Antibody variants against an Spx regulatory protein

The starting design is an antibody Fv with no reliably modelled position on its target. That target is an RNA polymerase-binding regulatory protein from Lactobacillaceae, in the Spx subfamily of the arsenate reductase (ArsC) family.

Target sequence: MIRLYTQSSCHSSRVARQWLEAHGIEFKEKNFSVDSPTVQDLKRILSLTEHGVDDIISARSKDYPEIAPKLPEMPLNEALKLLCDHPKLLRRPIIISDSKIQVGFNEDDIRQFIPRPVRRLKFNALLSRLDGNTGDHIINKRMVE

Starting design: VH: QVQLQESGPGLVKPSETLSLTCTVSGFSVSDGNWHWVRQAPGKGLEWLGVINSRRITNYNTPFTSRLTISVDTSKNQFSLKLSSVTAADTAVYYCARIDALDVDHWGQGTLVTVSS VL: EIVLTQSPDFQSVTPKEKVTITCRASQSVSMNLHWYQQKPDQSPKLLIKHASTLASGIPSRFSGSGSGTDFTLTINSLEAEDAATYYCQQLNAVPSTFGQGTKLEIK

The predicted pose of the binder on its target:
């Protein structure tokens, strides 16, 4: 399942939503401006990041100078609660699946969320398993799941 | 295991303040969105308000002058106070943790009757 | 304030039939629309989160669909234990609001 985390009055959040909709990709949205982030939300997001909190905070936020220096000095759960209290410090949007993350919107990177169609083809492997047919019918061609 | 339990007086006199507490176990009250919902006998659900992790409250419009929702992190509780009650405030009161994407947790509800 | 209008208010239905309950919002709630079942003297029970996600432990005969302003809860092959009142709720804007409820009885 794809989760889209947005905030209000954010152009990139709106573009990401529109892109997912236009590509027929099923997703669930949570707007942190209306429905405050939880520690569980942040743990789920951070589990997919390469560098932890630094991947998801914005140096452009007005809260950054006060809060960012404190984060490395506190226990993780306290840091996450502090981030929940200051959602404008978070970069936006954030898009995750079970294994993939994008922070911010990038039109090339968001394509990682396009599901691979599983197509059984024609056969391929199917034809090999069938070991050939001498006619009578036909079928063919493509792999999917 | 997350559990919510409402507590408080079951009977309140008109014009007094209705005061309820929701005790939360298995989860921190300082994280999440904490709601009060009520249901008058034989009627539908009515959303009263929410307090969030930033301690910002939002109240349903008819209650903005009478309703206070607060959090006590030391006891892992959140509370409701509704002032100047009338018989119209007789209802079952529910506390709940509600999230846009995650599961809900609801208390059992407690009946509060407003009567002389 | 976003008003949610459910239809019907009340329905008496035969077991095994398909039941459809609708919820219409006065303005778009995107997909932030949730469905609850409530039996007498019980707290509301979440059935469907975010328009279409079946909550854990809910039978697969329940399903939800829709987005924007028009939403549907469907019960395929109604069972006797499905007699209850059903509510929709939006969590897209403050104040959050509930529909007026739909009472289902079995007959």
């Amino acid at each position: 399942m794809i989760r889209l985390y947005t905030q209000s009055s954010c152009h990139s959040s709106r573009v990401a939503r529109q892109w997912l909709e236009a590509h027929g990709i099923e997703f669930k949205e949570k707007n942190f401006s209306v429905d405050s982030p939880t520690v569980q939300d942040l743990k789920r997001i951070l589990s997919l990041t390469e560098h932890g909190v630094d991947d998801i905070i914005s140096a452009r936020s007005k809260d950054y100078p006060e809060i960012a220096p404190k984060l490395p000095e506190m226990p993780l759960n306290e840091a996450l609660k502090l981030l929940c209290d200051h959602p404008k410090l978070l970069r936006r949007p954030i898009i995750i699946s079970d294994s993939k993350i994008q922070v911010g919107f990038n039109e090339d990177d968001i394509r990682q969320f396009i599901p691979r169609p599983v197509r059984r083809l024609k056969f391929n492997a199917l034809l090999s398993r069938l070991d050939g047919n001498t006619g009578d019918h036909i079928i063919n061609k493509r792999m999917v799941e | 295991q997350v559990q919510l339990q409402e507590s408080g007086p079951g009977l309140v006199k008109p014009s007094e303040t209705l005061s309820l507490t929701c005790t939360v176990s298995g989860f921190s009250v300082s994280d999440g969105n904490w709601h009060w919902v009520r249901q008058a006998p034989g009627k539908g659900l009515e959303w009263l308000g929410v307090i969030n992790s930033r301690r910002i409250t939002n109240y349903n419009t008819p209650f903005t002058s009478r309703l206070t929702i607060s959090v006590d992190t030391s006891k892992n509780q959140f509370s409701l106070k509704l002032s100047s009650v009338t018989a119209a405030d007789t209802a079952v009161y529910y506390c709940a943790r509600i999230d846009a994407l995650d599961v809900d947790h609801w208390g059992q509800g407690t009946l509060v009757t407003v009567s002389s | 304030e976003i008003v949610l209008t459910q239809s019907p208010d009340f329905q008496s239905v035969t077991p095994k039939e398909k039941v459809t309950i609708t919820c219409r919002a006065s303005q778009s709630v995107s997909m932030n629309l949730h469905w609850y079942q409530q039996k007498p003297d019980q707290s509301p029970k979440l059935l469907i989160k975010h328009a279409s996600t079946l909550a854990s432990g809910i039978p697969s005969r329940f399903s939800g669909s829709g987005s924007g302003t028009d939403f549907t809860l469907t019960i395929n092959s109604l069972e006797a234990e499905d007699a209850a009142t059903y509510y929709c709720q939006q969590l897209n804007a403050v104040p959050s609001t509930f529909g007026q409820g739909t009472k289902l009885e079995i007959k």

All structures and outcomes here come from computation rather than measurement. HC and LC mark the binder's heavy and light chains, each numbered sequentially. Every trial modifies the running best, initially the starting design, and is compared with it.

Trial 1. In which direction does HC N52T shift affinity for the target? Prediction: Downward; affinity likely drops. This CDR-H2 change replaces an amide with a shorter, branched side chain bearing a hydroxyl. Neither version has a dependable placement, so contacts cannot explain the decline. HC N52 stays.

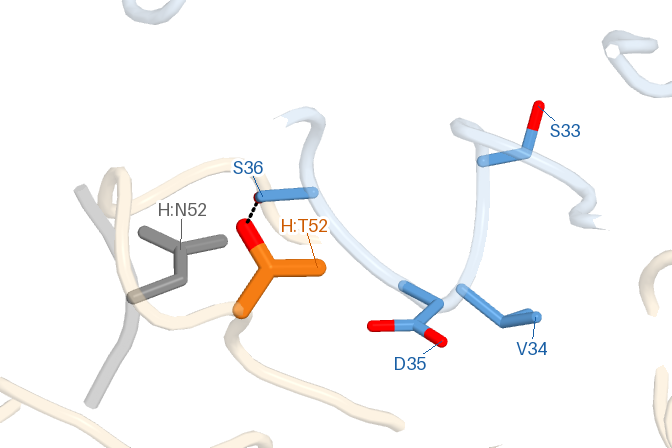
HC N52T near target V34, D35 and S36, with the old side chain gray, the new one orange and target residues blue. Here and below, any dashes link polar atoms that lie close in one sampled model; a bond that most other predictions lack is treated as absent in the text.

Trial 2. Would LC T53E strengthen the binder's grip? Prediction: No, modelled binding stays roughly where it was. The change adds length and negative charge in CDR-L2, but the binder's position remains uncertain, leaving no contacts to compare. The starting design remains the running best.

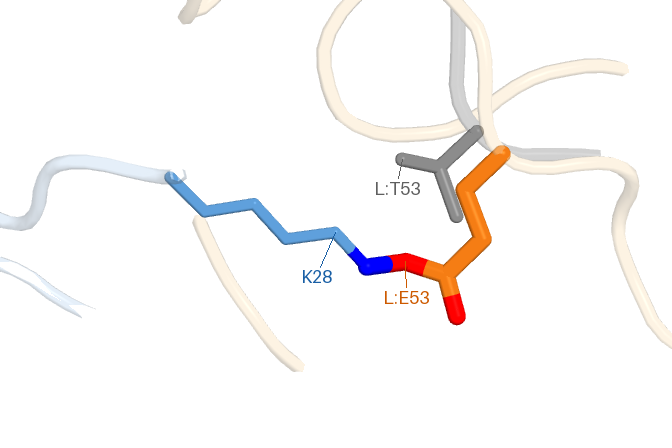
LC T53E beside target K28.

Trial 3. Does HC A100S sacrifice binding strength? Prediction: No, computed strength improves greatly. The complex now has a well-defined arrangement. In CDR-H3, HC S100 rests against target K30 and hydrogen-bonds to target D35 through both backbone and side chain. Serine adds just a hydroxyl to alanine, and this small donor probably anchors the loop to the carboxylate. The change is carried forward.

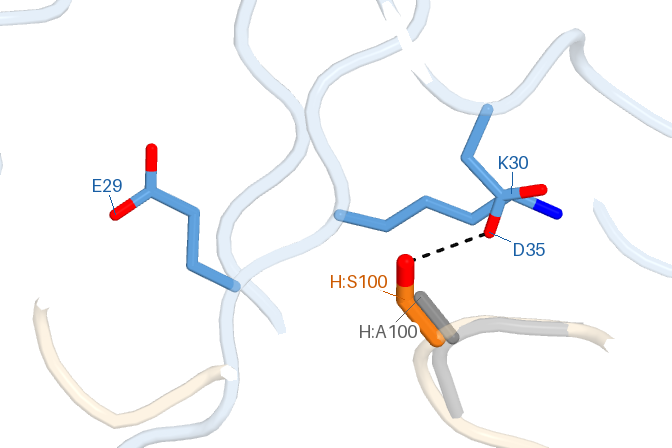
HC A100S with target E29, K30 and D35.

Trial 4. Would you expect HC G32F + S100D to loosen the binder's hold? Prediction: Yes, the modelled hold loosens sharply. Beforehand, HC G32 in CDR-H1 grazes target T38 and HC S100 bonds to target D35; afterward, the binder cannot be placed reliably. Aspartate may repel target D35, and phenylalanine may crowd the interface, but their effects are not separated. Neither is kept.

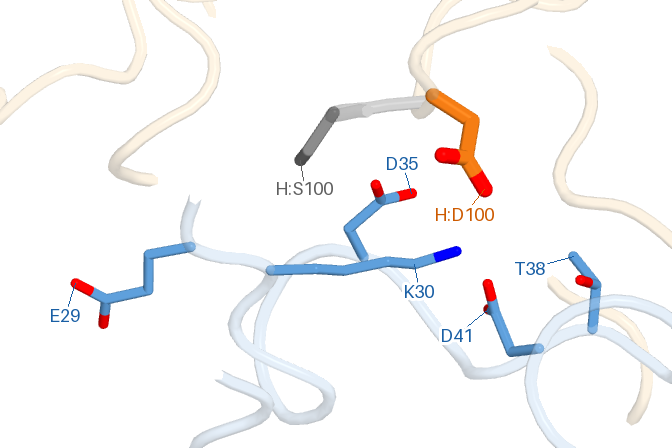
HC S100D, laid onto the earlier design's pose, with target K30, D35 and T38.

Trial 5. What happens to binding with HC D31E? Prediction: Computed binding decreases steeply. HC D31 in CDR-H1 lies against target T38 and V39 and hydrogen-bonds to the latter's backbone, where a loop meets a helix. With glutamate, no clear docking remains. Since the charge is unchanged, the extra methylene plausibly puts the carboxylate out of position. Aspartate stays.

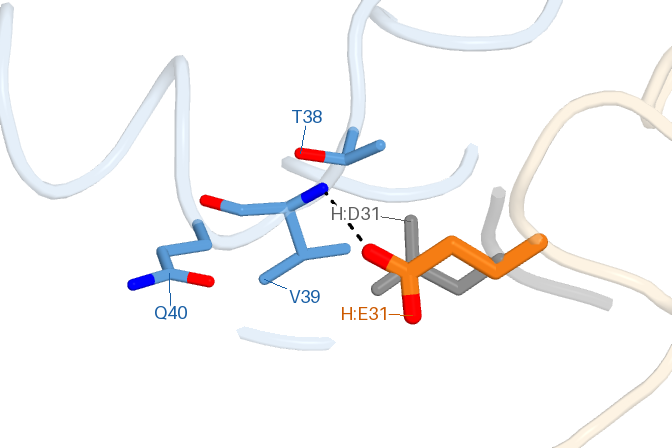
HC D31E with target T38, V39 and Q40.

Trial 6. Which way does HC I98R move affinity? Prediction: Downward; affinity likely drops a long way. HC I98 in CDR-H3 only brushes target D35. Although arginine could in principle pair with that acid, the variant has no settled position. A compact hydrophobic residue may be needed to support the loop, and isoleucine is retained.

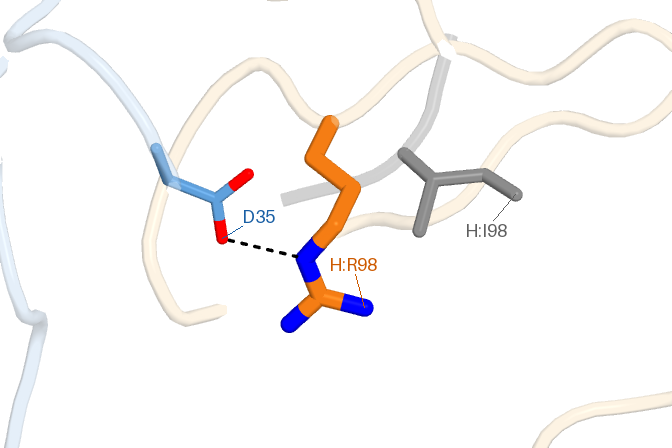
HC I98R near target D35.

Trial 7. Would LC L91M + N92Y strengthen the grip on the target? Prediction: Yes, it strengthens modelled binding. Both original CDR-L3 residues merely skim target V34. Now LC M91 packs against target D35, while LC Y92 lies against and hydrogen-bonds to target R17, on a helix.

Elsewhere, HC N33 gains packing with target D35, and hydrogen bonds form from HC R55 to target H86 and from LC S30 to target E21. HC R54, D99 and L101 lose packing with target D85, K30 and E29, respectively. The longer side chains may engage the light chain more fully, though neither can be credited alone. Both are carried forward.

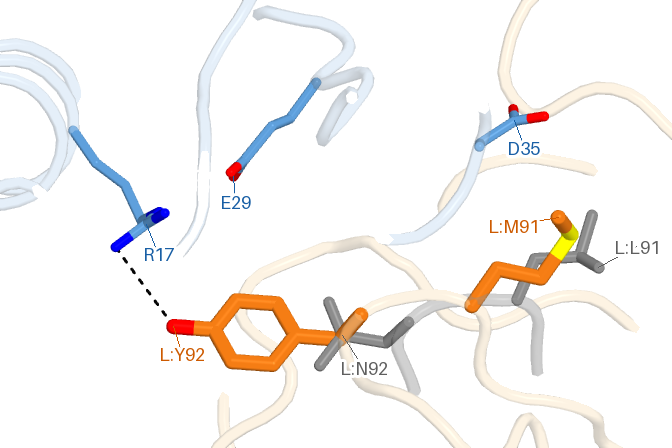
LC L91M + N92Y with target R17, E29 and D35.

Trial 8. Does HC D102G cost binding strength? Prediction: Yes, much of the computed strength is lost. HC D102 makes only glancing contact with target Q40, yet the glycine variant has no trustworthy placement. That contact hardly explains the loss; glycine may make CDR-H3 too flexible. The running best stands.

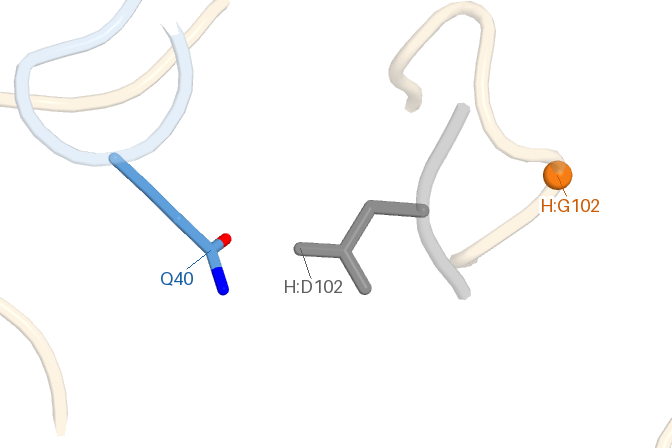
HC D102G, laid onto the earlier design's pose, near target Q40.

Trial 9. Would you expect LC S96L to loosen the hold on the target? Prediction: No, it tightens the modelled hold. This CDR-L3 serine has no persistent target contact, whereas leucine lightly touches target V34. HC R54 also gains packing against target D85 and P87, while HC R55 loses its bond to target H86. Leucine may fill space beside the hydrophobic valine and adjust how the binder sits. It joins the running best.

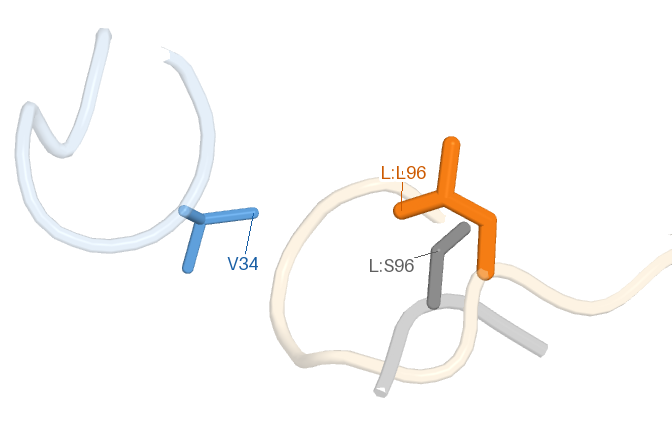
LC S96L beside target V34.

Trial 10. What happens to binding if HC N33K is introduced? Prediction: Binding is expected to decrease greatly. HC N33 in CDR-H1 hydrogen-bonds to target D35 and the backbone of target S36. Lysine keeps the backbone bond and forms a salt bridge with that aspartate, but brings positive charge close to target K30. HC D31 also loses its contacts with target T38 and V39. Repulsion and displacement probably outweigh the salt bridge, and asparagine stays.

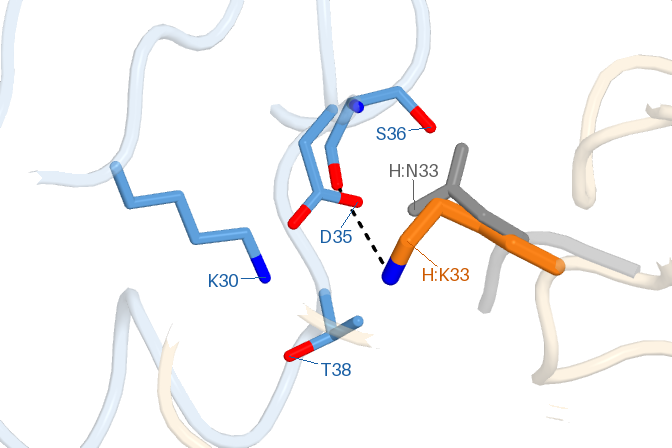
HC N33K with target K30, D35, S36 and T38.

Trial 11. In which direction does LC S30G shift affinity? Prediction: Downward; affinity likely falls. LC S30 in CDR-L1 hydrogen-bonds to target E21, while glycine makes no lasting contact. Removing the hydroxyl that serves this helix carboxylate is the simplest explanation. Serine is retained.

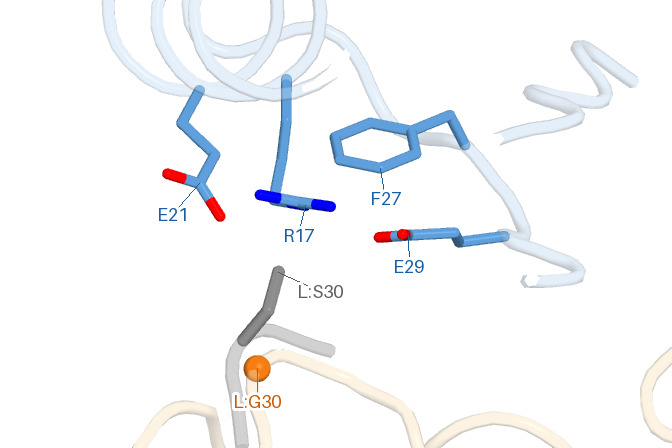
LC S30G with target R17, E21, F27 and E29.

Trial 12. Would HC D31S strengthen the binder's grip? Prediction: No, it weakens the computed grip severely. Serine only grazes target T38, giving up aspartate's packing and its bond to the backbone of target V39. HC S53 also loses its hydrogen bond to target D85. Together with the glutamate result, this suggests that the site needs aspartate's particular reach, perhaps along with its charge. The change is dropped.

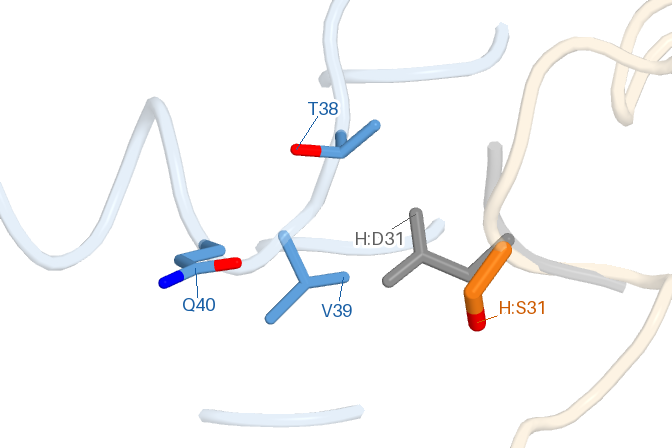
HC D31S with target T38, V39 and Q40.

Trial 13. Does HC I98K sacrifice binding strength? Prediction: Yes, modelled strength falls heavily. Like isoleucine, lysine scarcely meets target D35. HC D102 gains a salt bridge with target R3, but LC K49 approaches the like-charged target K28. HC S53 loses its bond to target D85, and HC S100 and LC M91 lose packing with target K30 and D35, respectively. As with arginine, a long cation here seems to disturb the wider interface. Isoleucine stays.

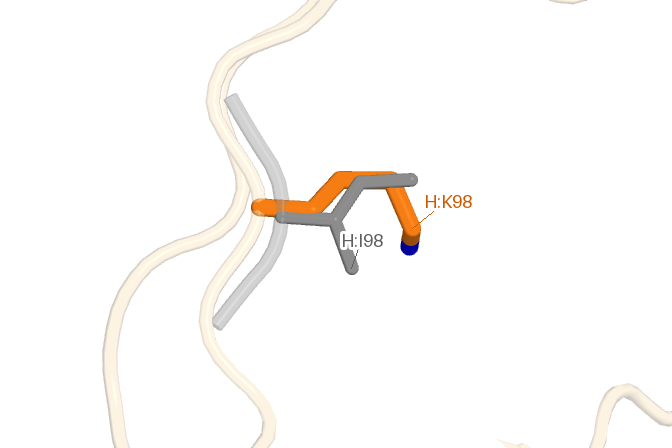
HC I98K, with no target residue close enough to draw.

Trial 14. Would you expect HC D31S + L101F to loosen the hold? Prediction: Yes, the computed hold loosens. HC S31 has no stable target contact, and the bond from HC S53 to target D85 again disappears. In CDR-H3, HC F101 keeps leucine's packing against target strand residues R3, Y5, K28 and K30 and adds target E29, which also gains a hydrogen bond from LC N32. The decline is milder than with HC D31S alone, suggesting that the broad aromatic ring partly compensates. Neither change is kept.

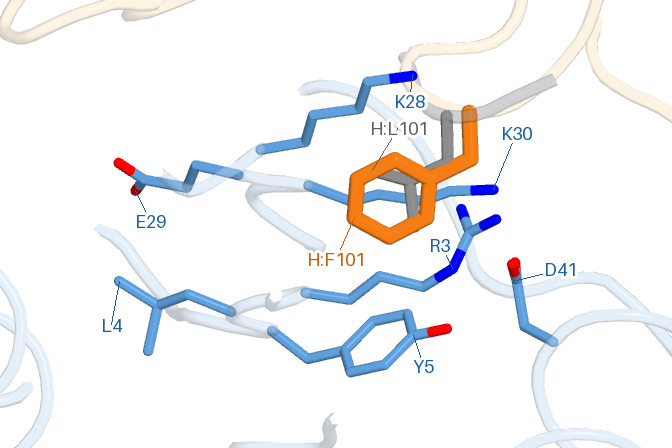
HC L101F with target R3, Y5, K28, E29 and K30.

Trial 15. What happens to binding with HC S53Y? Prediction: Modelled binding stays about level. This CDR-H2 position trades a hydrogen bond to target D85 for packing against the same residue, while HC R54 loses contact with target P87. The ring's added surface may roughly offset those losses. Serine remains.

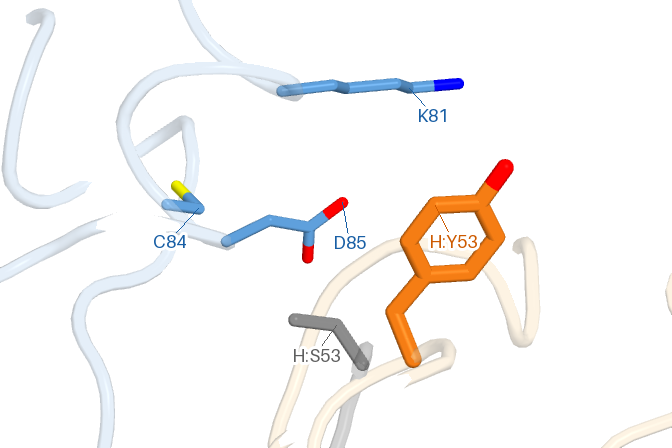
HC S53Y with target K81, C84 and D85.

The overall best design carries HC A100S and LC L91M + N92Y + S96L. It has a confidently modelled interface and is predicted to bind far better than the start.

Final design: VH: QVQLQESGPGLVKPSETLSLTCTVSGFSVSDGNWHWVRQAPGKGLEWLGVINSRRITNYNTPFTSRLTISVDTSKNQFSLKLSSVTAADTAVYYCARIDSLDVDHWGQGTLVTVSS VL: EIVLTQSPDFQSVTPKEKVTITCRASQSVSMNLHWYQQKPDQSPKLLIKHASTLASGIPSRFSGSGSGTDFTLTINSLEAEDAATYYCQQMYAVPLTFGQGTKLEIK

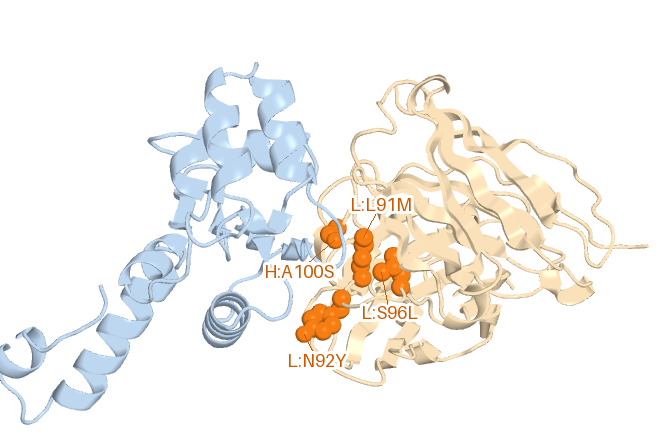
The final complex, with the target pale blue, the binder pale orange and side chains that differ from the start as orange spheres.

The predictions favor compact polar side chains along the target loop around D35 and S36: serine at HC 100, asparagine at HC 33 and HC 52, and aspartate at HC 31 to reach the backbone of target V39. On the target's strands, they favor a hydrophobic residue at HC 101, alongside a salt bridge from HC D99 to target K30. Phenylalanine may also suit HC 101, but is untested alone.

In the light chain, they favor a hydroxyl at LC 30 for target E21, leucine at LC 96 near target V34, and the pairing of LC M91 and Y92, although the tyrosine's contact with target R17 is not evident in the final model. HC 53 accepts either serine or tyrosine against target D85.

The predictions argue against lengthening or shortening HC D31, lysine at HC 33, threonine at HC 52, positive charge at HC 98, and glycine at HC 102 or LC 30. Even residues with little target contact can matter, and a new salt bridge is not expected to help if it disrupts the surrounding fit.